# Two Helices Against a DUF5640 Domain

A methionine sits in a loop of the target, a DUF5640 domain-containing protein from the Terrabacteria group, and the second and third helices of a 69-residue minibinder gather around it. All the structures and binding outcomes described here are computed predictions, not measurements.

Target sequence: MALQKKNLQGEAKKAETPKTETAKEEEKKEPTDLTGTWKSEDNNGSWQEATITDSTIEINWVSDNGDTRSLYWAGSYDAPTEYVEEYSWTSNNDHEKTDMALLASGDDTKDFTFKDGMISYEASAMGTTTTVKLEKQ

Starting binder: RILQIAREIKRNAKEVGPSEFYEQAVEIVEEILRAYEDGEDSYEETIDTLIQLRHVILFFRNLRLAMLQ

Co-folded model of the target and the binder:
Amino acid sequence: MALQKKNLQGEAKKAETPKTETAKEEEKKEPTDLTGTWKSEDNNGSWQEATITDSTIEINWVSDNGDTRSLYWAGSYDAPTEYVEEYSWTSNNDHEKTDMALLASGDDTKDFTFKDGMISYEASAMGTTTTVKLEKQ
Amino acid sequence: RILQIAREIKRNAKEVGPSEFYEQAVEIVEEILRAYEDGEDSYEETIDTLIQLRHVILFFRNLRLAMLQ
């Protein structure tokens, strides 16, 4: 005789009470994505332009309405791993690239700050330093 | 040709303002000319380098002019 026929024990025994971890998972935000092309303000056909990849940032002096480019910086990029409205990283100079470019920065490191939707850093040439602010294109 | 561009560069560098900027720009121009005179760089490389330097100088001149408004 079959032994298994009678018990309908459909009683779910217990629902686990939901854990009340408020606000932790209520909003899903992607990590801030700074990769892409960033440009400073165009002043009579001259600006700085950065290209940020997953692990690098390169910055060029751009002139002649975009027709002429000279390397200013090549270095590391540390991507944010979560959503942030403000972020900073220190780029390490890729001297293999920058030592070959007369107009590139010779600094060992450069600090970059993302804030208010812009990336900023200090650019120096010929003993003069200015703050450059880039907007994502 | 080379000397014409070099003179333009020095003139524009003076318009940036600080004497240190001008002095360093002059040093770079002189190094570019030396490399050409020593045969390390061709005529075309020398012109291209001078043009690139000119554009960096104009970047700072134009930025300074914008700050003075």

That methionine is target M126. The binder meets it with F21, Q24 and I28 on helix 2, and with L53, V56 and I57 on helix 3, which also lies across the target strand carrying W61. Each mutant of the binder is compared with the parent sequence, meaning the best design so far.

## Helix 3 and the polar rim

Binder H55 hydrogen-bonds to target S63 and rests against it and T68. Is H55K an improvement or a regression over the parent sequence? A predicted regression. No reliable bound arrangement emerges, perhaps because a long, charged lysine fits this strand surface less well than a compact ring.

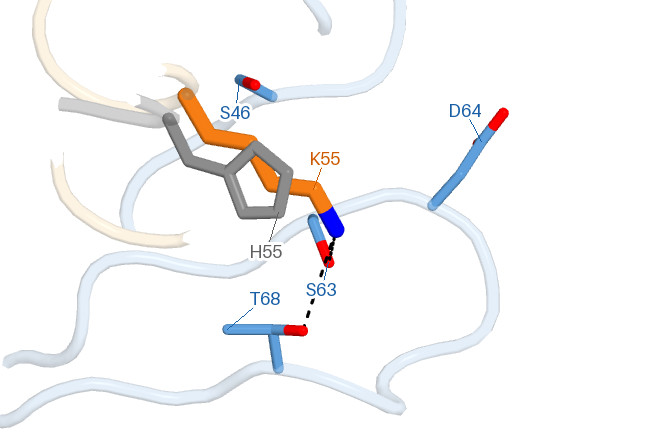
H55K is shown with the old side chain in gray, the new one in orange, and target S46, S63, D64 and T68 in blue. Throughout, dashed lines are the polar contacts of just the one model drawn; the description keeps to bonds found in a majority of the models.

Binder N62 touches target loop residues N43 and N44, hydrogen-bonding to the backbone of N43. What does N62E do to affinity? Predicted affinity decreases. Glutamate still touches N43 but loses the hydrogen bond and the N44 contact, while other contacts shift. The loop may want a hydrogen-bond donor, which an amide offers and a carboxylate lacks.

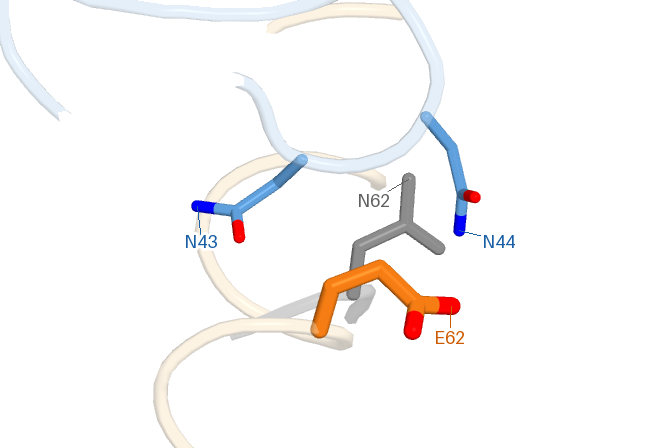
N62E is shown beside target N43 and N44.

## Around the methionine loop and its neighboring strands

Binder F60, on helix 3, lies against target W61, A125, T128 and T130. How does F60H alter recognition of the target? Modelled recognition worsens sharply, and the binder cannot be placed with confidence. Histidine's smaller, more polar ring probably suits this largely nonpolar patch poorly.

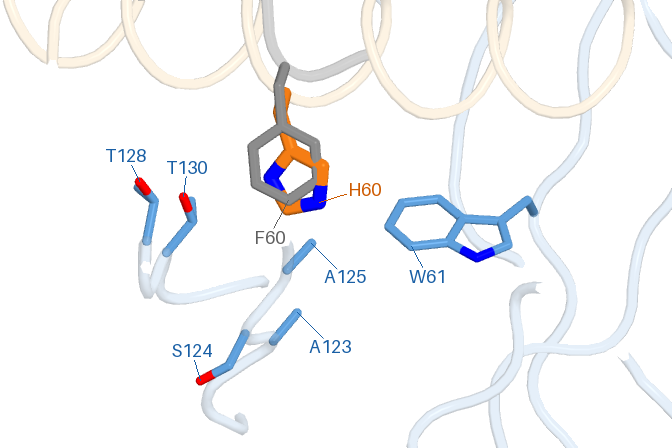
F60H is shown among target W61, A125, T128 and T130.

On helix 2, binder F21 covers target M126 and T128. True or false: F21Q makes a weaker binder? True, it is predicted to be far weaker. No convincing complex results, and the likely cost is trading a broad hydrophobic face beside the methionine for a polar amide.

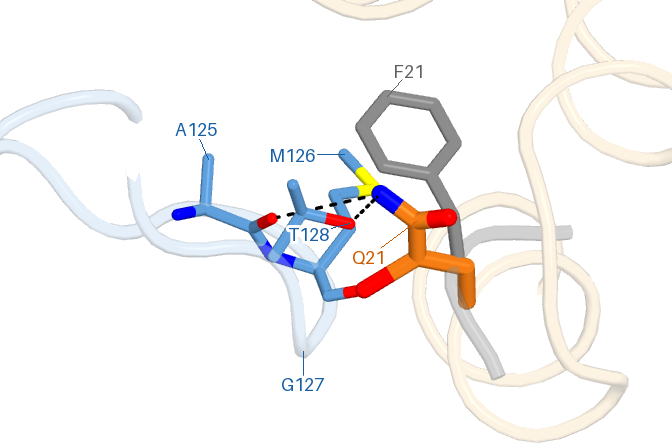
F21Q is shown by target A125, M126, G127 and T128.

Back at binder H55, with its hydrogen bond to target S63 and its contact with T68, does H55R leave affinity intact? No, computed affinity drops, and the binder's placement is uncertain. Arginine donates hydrogen bonds readily, so that ability alone seems insufficient here.

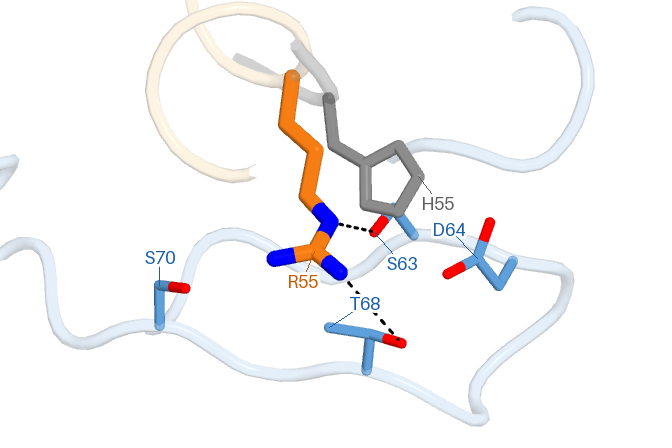
H55R is shown with target S63, D64, T68 and S70.

What happens to binding when H55W turns that same histidine, next to target S63 and T68, into a larger, neutral ring? Binding is expected to deteriorate. There is no dependable structure to inspect, but tryptophan, lysine and arginine all reach farther than histidine, which suggests that room is limited.

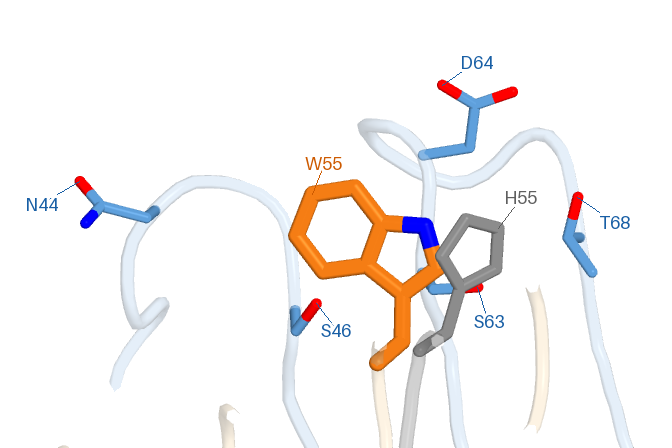
H55W is shown near target N44, S46, S63, D64 and T68.

F60A removes the binder ring that spans target W61, A125, T128 and T130. Is that an improvement or a regression? A large regression, by prediction, with no settled binding mode. A lone methyl group presumably leaves most of the patch uncovered.

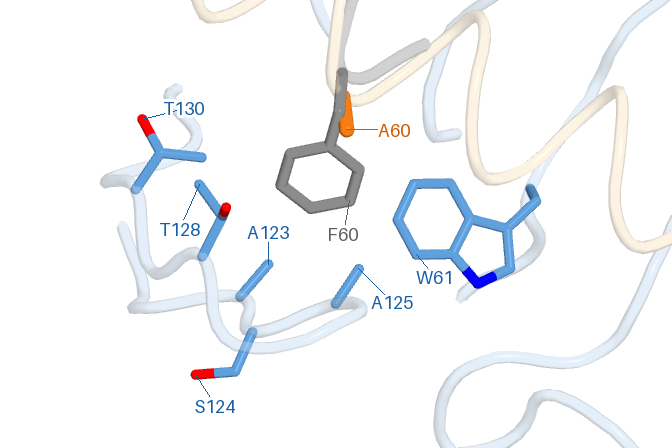
F60A is shown facing target W61, A125, T128 and T130.

Binder A25, on helix 2, only grazes target M126. What effect does A25K have on affinity? Predicted affinity falls steeply, and the complex is poorly defined. A residue with little contact may matter because it is small: lysine would plausibly crowd the methionine and bring charge into oily surroundings.

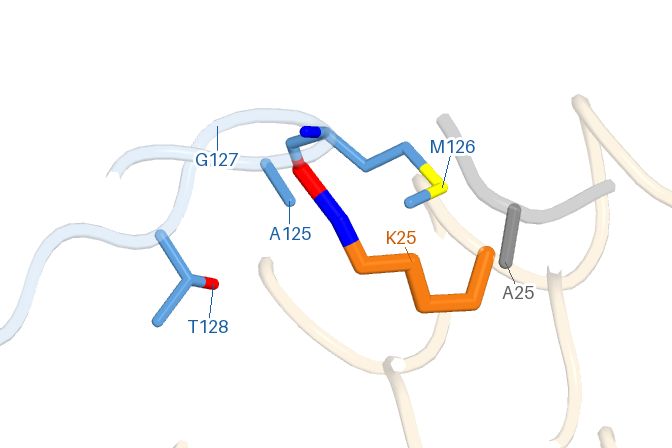
A25K is shown next to target A125, M126, G127 and T128.

Binder F59, on helix 3, nestles against target strand residues W47, Q48 and W61. How does F59L change recognition? Computed recognition worsens, leaving no trustworthy picture of the contacts. Leucine is still hydrophobic, so the inference is that this tryptophan-lined surface prefers a broad aromatic ring.

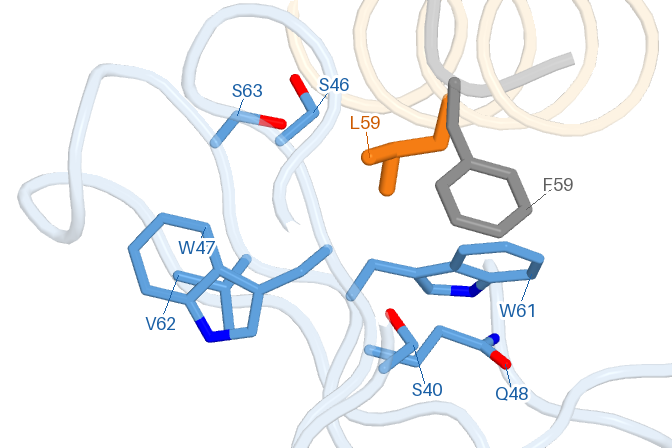
F59L is shown with target W47, Q48, W61 and their neighbors.

Binder Q24 leans on target M126 from helix 2. True or false: Q24F weakens binding? False; predicted binding barely shifts, and the edit is not kept. Phenylalanine also touches M126, while binder Q52 gains a hydrogen bond to the backbone of target L102 and binder H55 reaches target W61. Added contacts need not mean a better design.

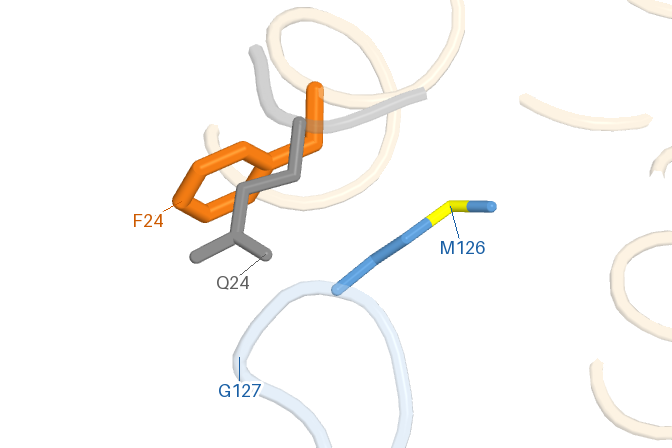
Q24F is shown beside target M126 and G127.

Binder R64, late in helix 3, has no lasting contact with the target. Does R64Y leave affinity intact? No, modelled affinity drops. Tyrosine finds no steady partner either. Binder Q52 and H55 pick up contacts, but H55, V56 and F59 lose touch with target T68, L103 and W47, respectively. The effect may be indirect, and the contacts do not reveal its cause.

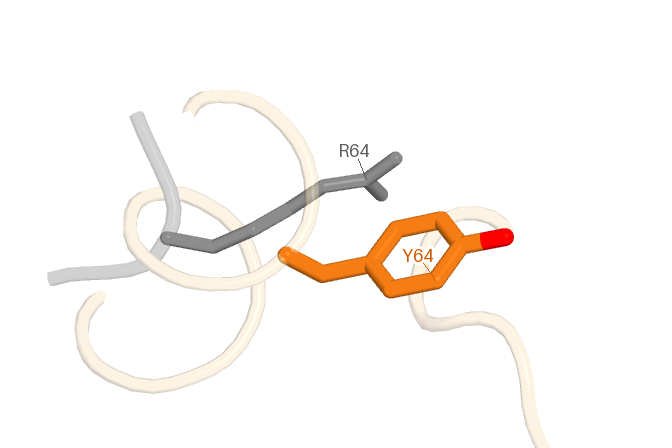
R64Y is shown with no target residue close enough to draw.

What happens when F60K puts lysine in place of the binder ring lying on target W61, A125, T128 and T130? Binding is predicted to deteriorate greatly, and no clear docking arrangement remains. Burying a charge without an acidic partner is probably expensive.

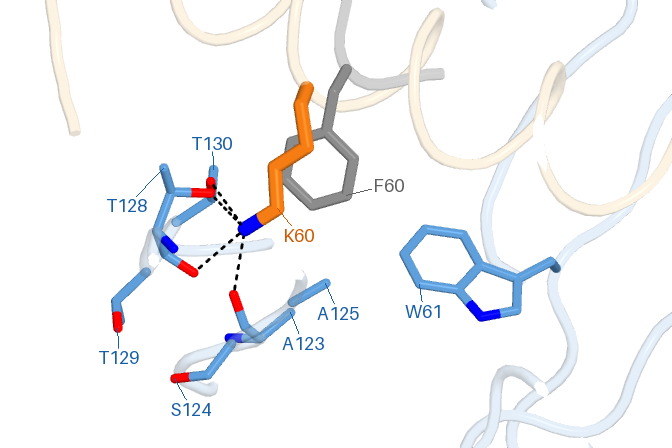
F60K is shown amid target W61, A125, T128 and T130.

A25L enlarges the binder alanine that brushes target M126, this time without adding charge. Improvement or regression? A large computed regression, with the bound geometry unresolved. Since leucine and lysine both fare badly, size is the likelier problem at this position.

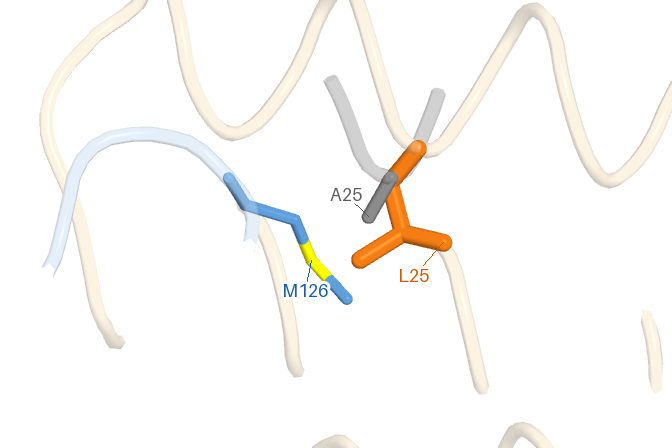
A25L is shown alongside target M126.

F60T offers target W61, A125, T128 and T130 a short, branched side chain where the binder had a phenyl ring. How does affinity respond? Predicted affinity decreases, though less severely than with the other edits here. Lost aromatic coverage is again a plausible cause, but without a credible complex the milder penalty goes unexplained.

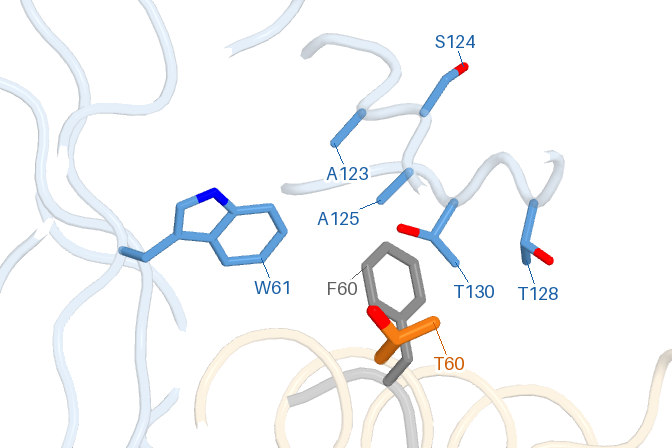
F60T is shown opposite target W61, A125, T128 and T130.

Binder I57 presses on target M126 from helix 3. How does its isomer, introduced by I57L, alter recognition? Modelled recognition becomes much worse, and the binder has no well-defined seat. Size and hydrophobicity hardly change, so the position of the branch probably matters, either against the methionine or between the binder's own helices.

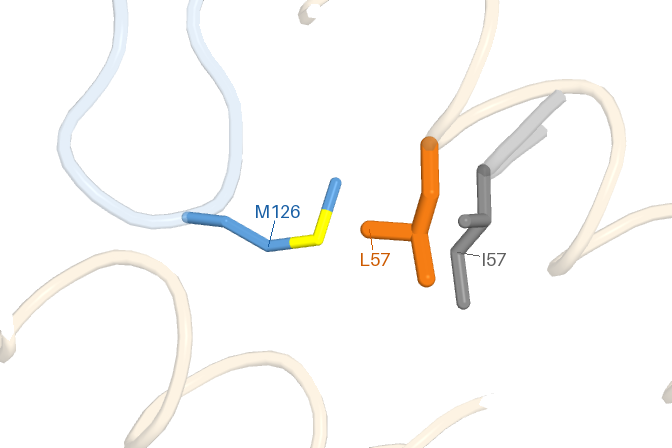
I57L is shown next to target M126.

## From the leucine loop to the tryptophans

Binder T49, earlier in helix 3, makes only glancing contact with target loop residue L102. True or false: T49K makes a weaker binder? False, it is predicted to bind far more strongly, and this mutant becomes the parent sequence. K49 lies against L102, as does binder Q52, which also hydrogen-bonds to that residue's backbone. Binder H55 gains a hydrogen bond to the backbone of target S70. Lysine's long hydrocarbon stem may reach the leucine better and help seat the helix.

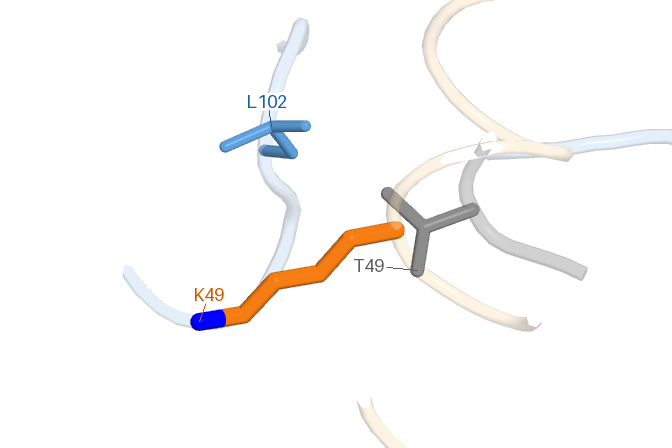
T49K is shown beside target L102.

In this parent sequence, binder H55 touches target W61, T68, R69 and S70, with hydrogen bonds to T68 and S70. Does H55V leave affinity unchanged? No, predicted affinity actually increases, and the edit is carried forward. V55 sits against target W61, V62 and T68. Binder Q52 gains a hydrogen bond to target S70 and binder L58 meets target S63, although binder K49 loses its contact with target L102. A compact hydrophobic residue may let the helix settle closer. That fits the results for the longer replacements, though those were made without T49K.

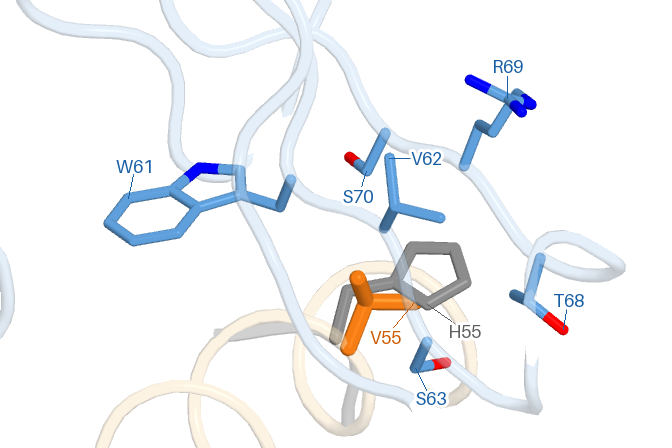
H55V is shown with target W61, V62, S63, T68, R69 and S70.

Binder F59 still rests on target W47, Q48 and W61. What happens to binding with F59W? It is expected to stay level, so the parent sequence keeps phenylalanine. Tryptophan retains those partners, adds target S46, T130 and V132, and hydrogen-bonds to the backbone of W47. Among other shifts, binder Q52 loses its bond to target S70, and binder F60 its contact with target T130. Gains and losses may simply cancel.

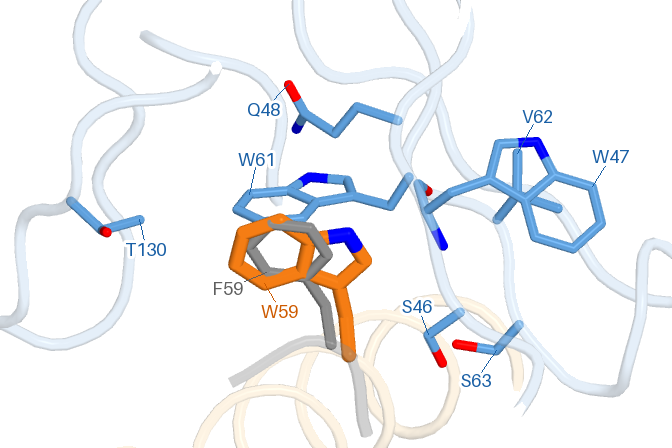
F59W is shown among target S46, W47, Q48, W61 and T130.

## The whole interface

The best design in the series is T49K+H55V, with a confidently modelled interface and far better predicted binding than the start.

Its sequence: RILQIAREIKRNAKEVGPSEFYEQAVEIVEEILRAYEDGEDSYEETIDKLIQLRVVILFFRNLRLAMLQ

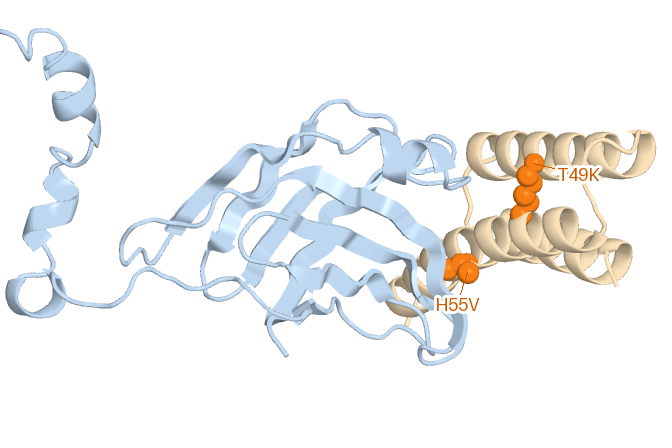
The final complex is shown with the target in pale blue, the binder in pale orange, and binder side chains K49 and V55 as orange spheres.

So what does this target want from a binder? The predictions favor a close-fitting, mostly hydrophobic collar around target M126, with binder F21 aromatic, A25 small and I57 kept as isoleucine. Binder position 24 accepts glutamine or phenylalanine. Binder I28, L53 and V56 complete the collar, though no mutant tests them.

Around target W61, they favor phenylalanine at binder position 60, an aromatic ring at 59 and a compact valine at 55. At the edges, they favor lysine at 49, with binder Q52 hydrogen-bonding to target L102 and S70, and asparagine at 62 for the backbone of target N43.

They disfavor bulk at binder position 25, long or bulky side chains at 55, glutamate at 62 and tyrosine at 64. Replacing the phenyl ring at 21 or 60 can carry a heavy predicted cost, and so can a change as modest as leucine at 57.